Interviewer: The target is an SH3 domain-containing protein from Schistocephalus solidus: MYNRLQSEKNEGVVPFCSRVFPVPVNAIAVKSRTPSLFATDQLKVEEGVEVVVQKILRNGFCEAIRKDTKALGFLPINYLKFAL

The starting antibody Fv has heavy (HC) and light (LC) chains, each numbered sequentially: VH: EVQLQQPGPVLVKPGASVRMSCKASGYTFTDYAMNWVKQSHGKSLEWIGIIAFENGETKYNQKFKGKATLTVDTSSSTAYMELNSLTSEDSAVYYCTRKLIGTTGELRKFYWGQGTSVTVSS VL: DVVLTQTPLSLPVNIGDQASISCKSTKSANLDDLSGLPDWYLQKPGQSPQLLIYLVSDRFSGVPDRFSGSGSGTDFTLKISRVEAEDLGVYYCFQSQDGLTFGSGTKLEIK

Here is the predicted structure of the unmutated complex.
């Protein structure tokens, strides 16, 4: 922890356990979500769908692309298991 | 480039109806929904309603139910709004607008038509 | 229907002042969907609205860091740390998850 903090002080990062994960990153849906037809910015997923997370937002949401359809949309992070 | 083309200013008499268009180009029309928005002079934006291109399903702001009718013509990539029983309170600029589906960081961005100014003259 | 109420409706400032705009919703945000999480837009005279902040707190690309958003539940705030002349116009909070709901608007203007 100490050596890592010193090596990263020039980048303004925090201890490893609180670092922002680098994107893009692979993930898998662990529960299904079917947004309203009018919510065209939200991502429909079924359990097991693989996605690429493009951006992690400050309030617990992400922007993700389905690998199978290339659809892009918002998805709550708690719907995902990350492949880290 | 995505473009939403709306007609220029119109002058109409009280009690009449007006139907205005919003022609879309530069994207797949049927994958989206079209919103309509009213802005009276010196006042805030008011949402009128939304129409889904996929099946023509609509949802209206309660204030505009019975006043506005939204339709689409997918063969011409055109959305329409009809306003009936016009009064001076209907004088406003009317915008069509839709979300731009595409790239990361732009999912909440809207593309707007230039607006159609409607003047109801007594 | 959801109503977004902004205060103040008019906000006179000097260049360099801090500005703060409140947006209150009649319905609490649902944390399991995006329907109650507002965006912030600026409409300059003669222009269509421009996105500043989305989903409460995330700045749109190219928006200066003097703009910040915060809030939860029914109460949301936009702050401008140092107002510049290019920031003048009408600010709207709104949500776009199930149609559009616009706030009442706040006109930022020079004293």

Designer: All structures and binding outcomes here are computed predictions, not measurements.

Interviewer: What happens with HC I101E plus LC L34F?

Designer: Predicted affinity is lower. In the parent, LC Leu34 nestles against target Gln42, Phe61 and Phe74, while HC Ile101 grazes target Thr40. The mutant has no reliable pose, so the contacts cannot tell us which substitution is responsible.

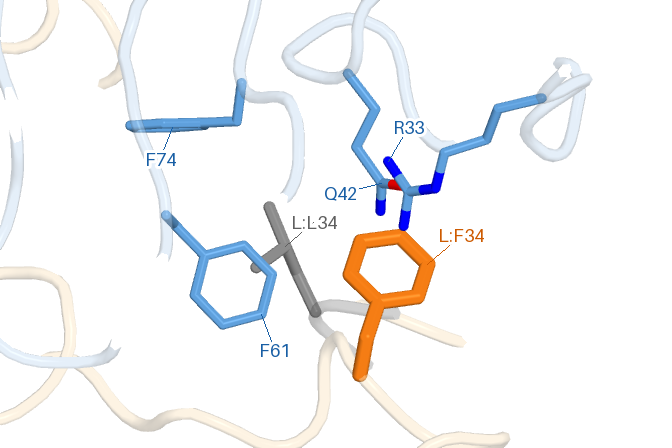
LC L34F is overlaid on the parent's pose near target Gln42, Phe61 and Phe74, with the old side chain gray, the new orange and target residues blue. Only one of the repeated predictions is pictured each time, with dashes for its possible hydrogen bonds; the text counts only contacts that most of the models share.

Interviewer: And LC L34I alone?

Designer: Predicted affinity hardly changes. Isoleucine keeps both target phenylalanines but leaves target Gln42, which gains a hydrogen bond from LC Ser35. That may offset contacts lost elsewhere with target Leu57, Asn59 and Phe61. The parent stays unless a mutant outperforms it.

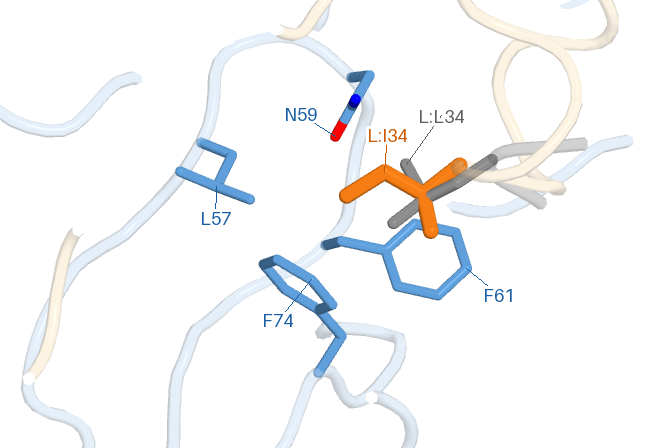
LC L34I is shown with target Leu57, Asn59, Phe61 and Phe74.

Interviewer: What about HC K99Q with HC T103S?

Designer: The pair performs like the parent in silico. HC Gln99 gives up lysine's salt bridge to target Asp41, but still rests against it and hydrogen-bonds to target Thr40, perhaps compensating. Either residue at HC 103 only brushes target Leu72.

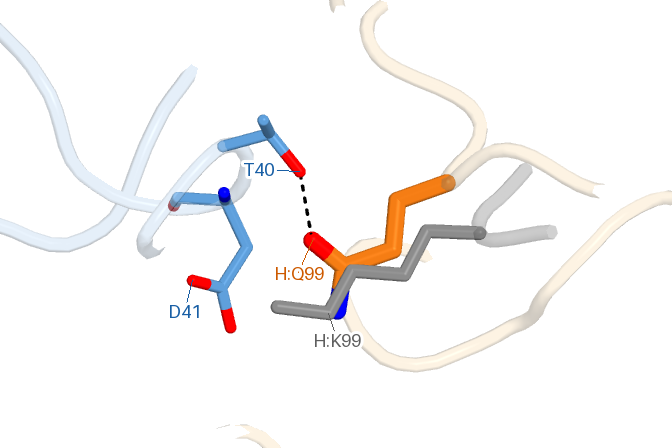
HC K99Q appears beside target Thr40 and Asp41.

Interviewer: How does LC L37V fare?

Designer: It is expected to leave affinity about the same. The shorter valine loses leucine's packing against target Phe61, suggesting that this contact contributes little.

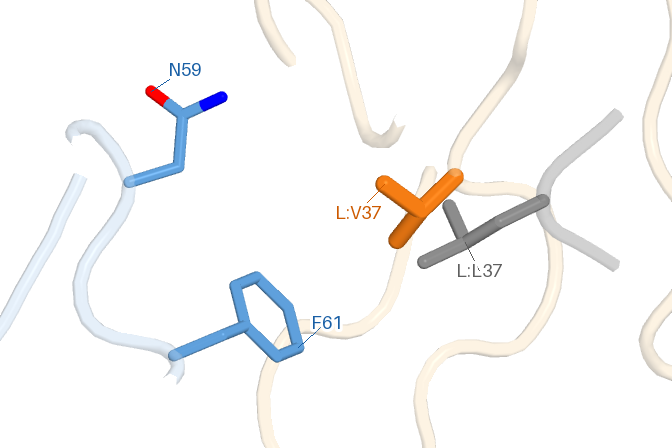
LC L37V is drawn with target Asn59 and Phe61.

Interviewer: Suppose HC T104L accompanies LC L34I?

Designer: Predicted binding is similar to the parent's. HC 104, in CDR-H3, trades packing against target Lys55 and Glu63 for target Gln54. LC Ile34 retains leucine's partners, and LC Ser35 again bonds to target Gln42.

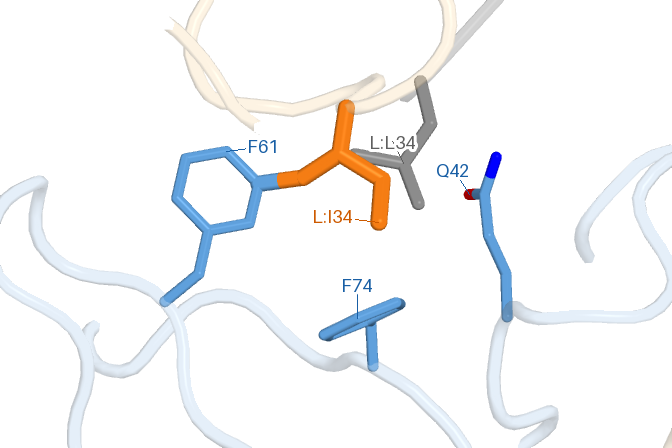
LC L34I sits by target Gln42, Phe61 and Phe74.

Interviewer: What do HC N55Y and LC L55K do?

Designer: Together they are predicted to weaken binding. The parent's HC Asn55 skims target Leu37, while LC Leu55 lies against target Phe74 and bonds through its backbone to target Asn59. Burying lysine's charge there could be costly, but the mutant's pose is uncertain and neither substitution is isolated.

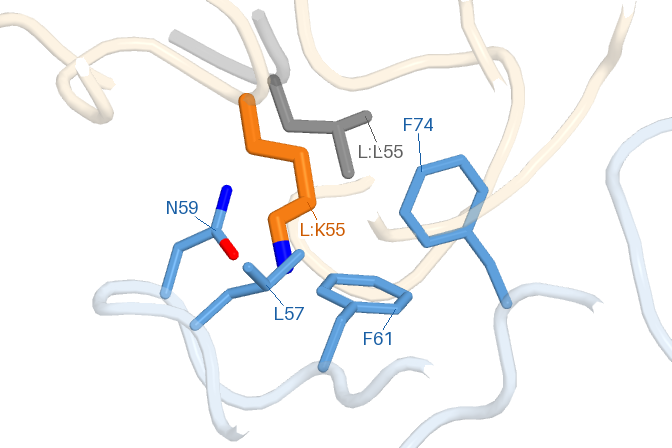
LC L55K is overlaid on the parent's pose near target Leu57, Asn59, Phe61 and Phe74.

Interviewer: And LC D33E with LC Y54E?

Designer: Computed affinity stays about level. The framework residue LC Tyr54 hydrogen-bonds to target Lys55 and meets target Leu57 and Phe74, whereas glutamate holds no lasting contact. LC 33 shifts from grazing target Phe61 to grazing target Arg33 and Gln42. The contacts don't explain why losing the tyrosine is tolerated.

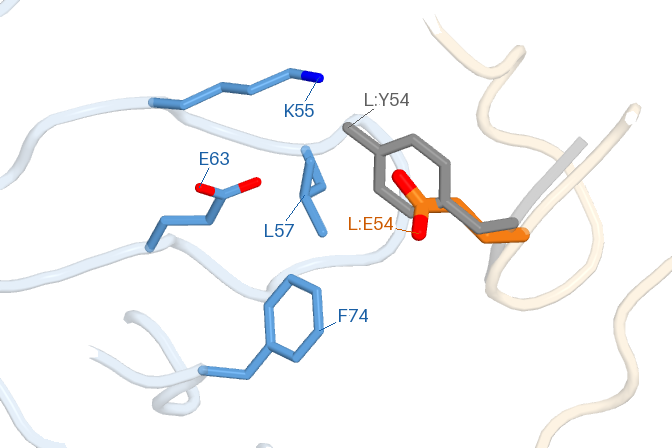
LC Y54E is shown with target Lys55, Leu57, Glu63 and Phe74.

Interviewer: What comes of HC I50Q plus LC L55F?

Designer: No clear change in affinity is predicted. HC Gln50 still meets target Phe38. LC Phe55 keeps target Phe74 and adds target Leu57, but loses the backbone bond to target Asn59. Elsewhere, some packing disappears while the LC Asp33 backbone bonds to target Gln42, so gains and losses may cancel.

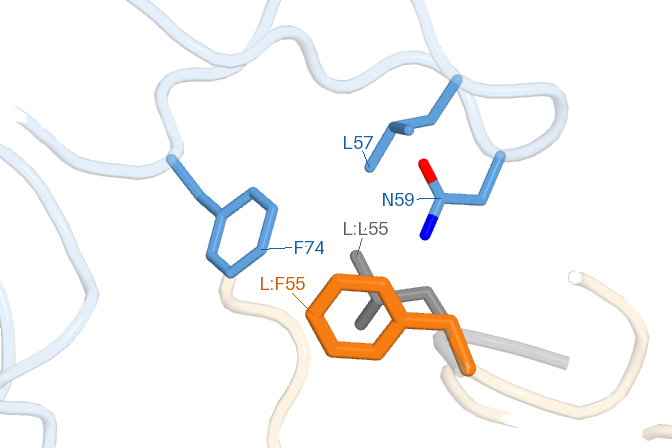
LC L55F appears with target Leu57, Asn59 and Phe74.

Interviewer: How about LC L31I?

Designer: It roughly matches the parent in silico. Both isomers make only glancing contact with target Phe61. HC Ala52 and Glu57 pick up target Leu37, without evident benefit.

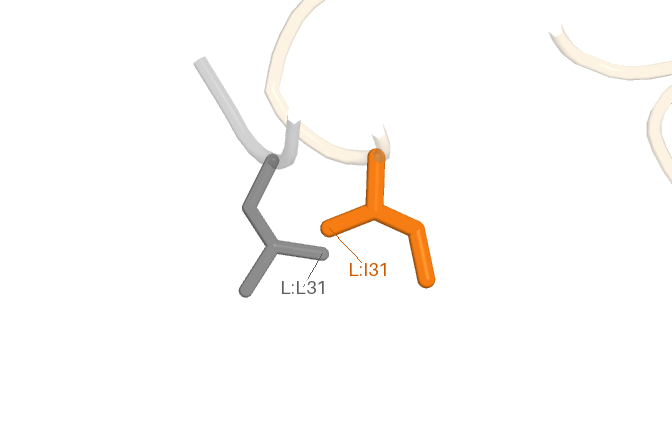
LC L31I is shown with no target residue near enough to draw.

Interviewer: And HC I101V with LC L37Y?

Designer: This mutant outperforms the parent in silico and replaces it. LC Tyr37 keeps target Phe61 and also reaches target Asn59, plausibly because a larger ring with a polar tip suits that mixed surface. HC Val101 loses a faint contact with target Thr40, and HC Ala52 gains target Leu37. Neither substitution can be credited alone.

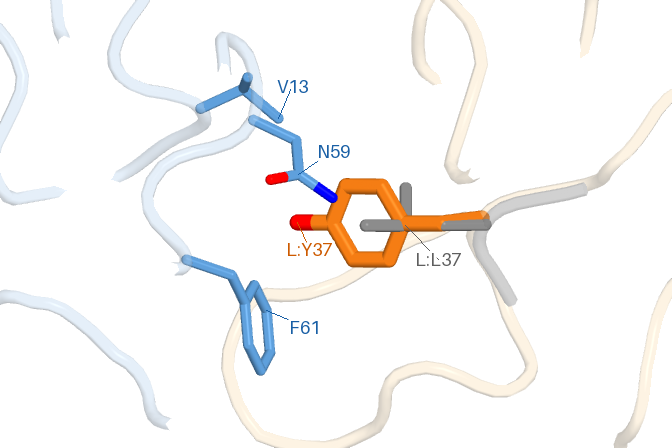
LC L37Y is drawn with target Val13, Asn59 and Phe61.

Interviewer: What does HC I50F do?

Designer: It is expected to reduce affinity. Phenylalanine still meets target Phe38, but the pose shifts: HC Ala52 and Glu57 lose that ring, and HC Ala52 also loses target Leu37. LC Arg59 approaches the like-charged target Arg58. The added bulk may displace CDR-H2.

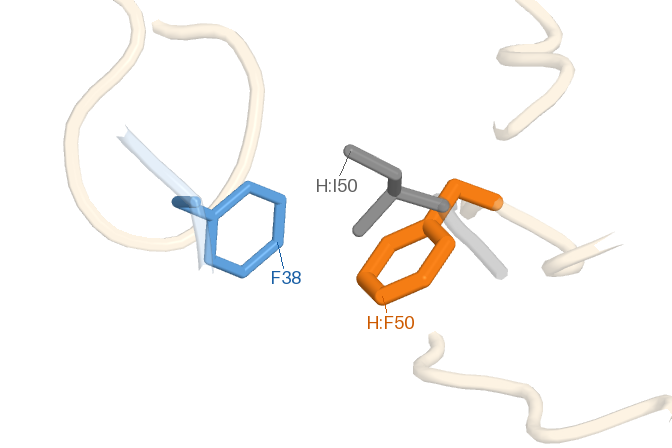
HC I50F is shown beside target Phe38.

Interviewer: And HC G105A?

Designer: The mutant underperforms in silico. Glycine's backbone hydrogen bond to target Glu63 disappears, and alanine merely brushes target Leu72. HC Ala52 also loses target Phe38. Even a methyl group may disturb the loop shape that presents the backbone.

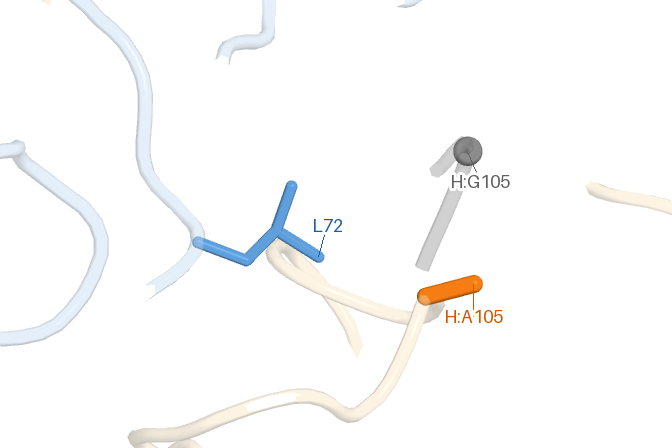
HC G105A appears near target Leu72.

Interviewer: What about HC G105Y with HC L107V?

Designer: Weaker binding is predicted, with no dependable pose. Beside the glycine's bond, the parent's HC Leu107 covers target Glu63, Leu72, Gly73 and Phe74. Tyrosine might distort the loop and valine might fall short, but their effects cannot be separated.

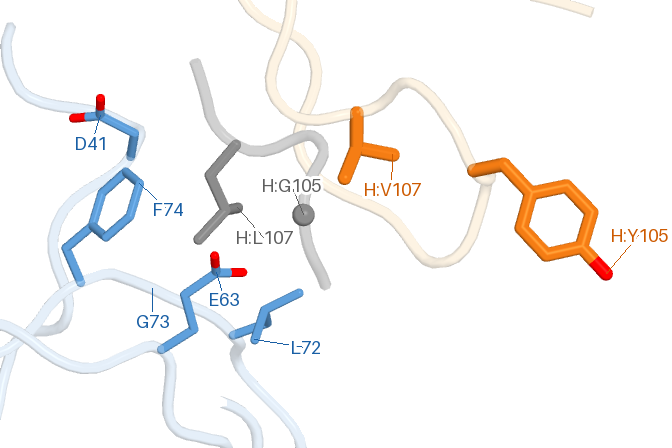
HC G105Y and L107V are overlaid on the parent's pose near target Glu63, Leu72, Gly73 and Phe74.

Interviewer: How does HC I50M fare?

Designer: Its predicted affinity is lower. Methionine touches target Phe38 just as isoleucine does, so the contacts offer no explanation.

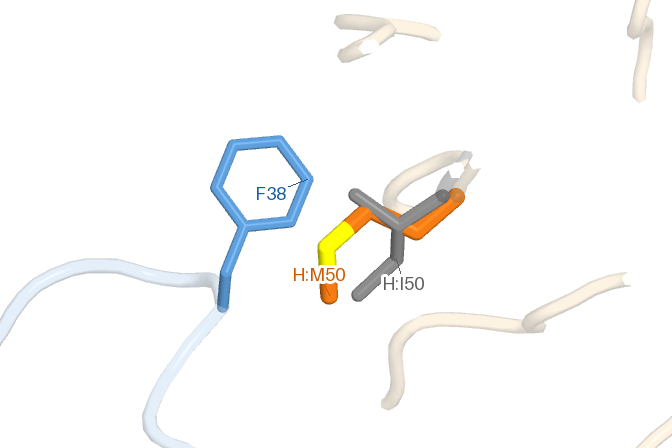
HC I50M is drawn beside target Phe38.

Interviewer: And HC E54I?

Designer: This substitution is predicted to strengthen binding and is carried forward. Both residues only skim target Leu37, while LC Asp58 gains packing against target Arg58. The local contacts reveal little, though a nonpolar side chain may suit a neighbouring leucine better than a carboxylate does.

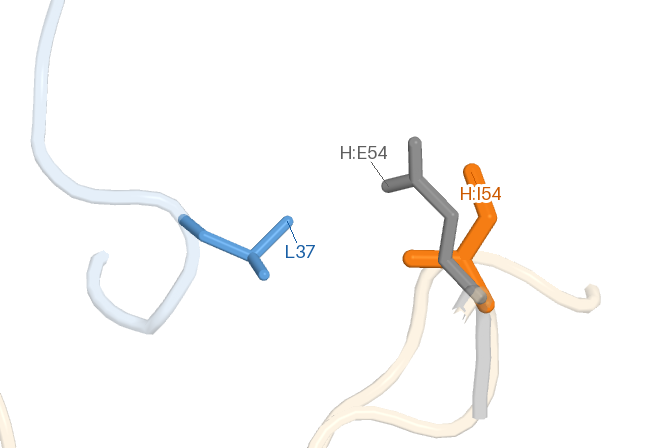
HC E54I appears near target Leu37.

Interviewer: What happens with LC L34P?

Designer: Predicted affinity is higher, making this the new parent. Proline preserves the packing against target Gln42, Phe61 and Phe74. LC Asp33 and Ser35 both gain hydrogen bonds to target Gln42, although LC Leu31 loses target Phe61. Proline restricts the backbone, which may hold CDR-L1 in a shape suited to those bonds.

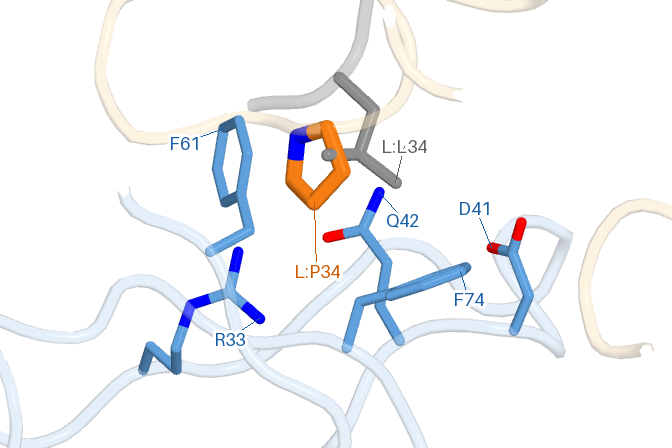
LC L34P is shown with target Gln42, Phe61 and Phe74.

Interviewer: And HC A33V with HC I50S?

Designer: The pair is expected to enhance affinity and is kept. HC Ala33 has no stable contact, whereas valine reaches target Phe38 and Thr40. The smaller HC Ser50 still touches target Phe38 and may leave room for valine, though neither substitution is isolated.

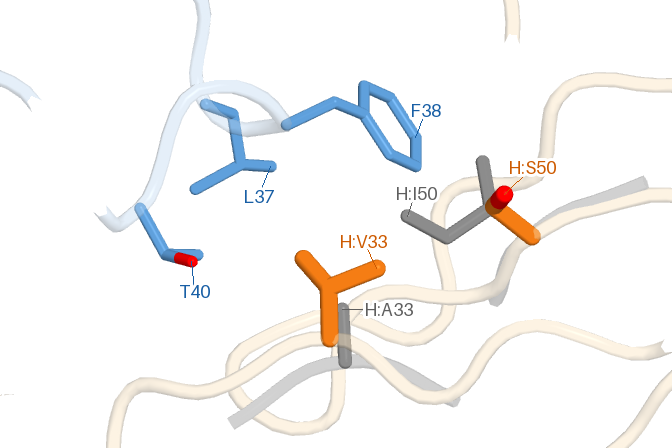
HC A33V and I50S appear with target Leu37, Phe38 and Thr40.

Interviewer: Which design is best overall?

Designer: That mutant, which far outperforms the start in silico and has a confidently modelled interface. It carries HC A33V, I50S, E54I and I101V, with LC L34P and L37Y: VH: EVQLQQPGPVLVKPGASVRMSCKASGYTFTDYVMNWVKQSHGKSLEWIGSIAFINGETKYNQKFKGKATLTVDTSSSTAYMELNSLTSEDSAVYYCTRKLVGTTGELRKFYWGQGTSVTVSS VL: DVVLTQTPLSLPVNIGDQASISCKSTKSANLDDPSGYPDWYLQKPGQSPQLLIYLVSDRFSGVPDRFSGSGSGTDFTLKISRVEAEDLGVYYCFQSQDGLTFGSGTKLEIK

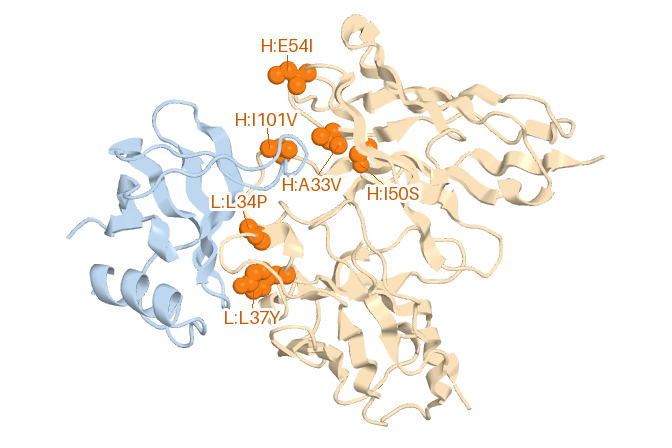
The final complex shows the target in pale blue, the binder in pale orange and the changed side chains as orange spheres.

Interviewer: What does this target want from a binder?

Designer: The predictions favor nonpolar cover for two patches, edged with polar bonds. Around target Leu37 and Phe38, that means aliphatic HC Ile54, and HC Val33 paired with a small HC Ser50. Around target Phe61 and Phe74, it means rigid LC Pro34, aromatic LC Tyr37, and leucines at LC 55 and HC 107.

Glycine at HC 105 supports the backbone bond to target Glu63, while polar LC Asp33 and Ser35 engage target Gln42. HC Lys99 and Arg108 form salt bridges with target Asp41, although glutamine at HC 99 is tolerated in one pair.

The predictions disfavor phenylalanine or methionine at HC 50, and even alanine at HC 105. They also argue against HC I101E with LC L34F, HC N55Y with LC L55K, and HC G105Y with HC L107V, though only as pairs.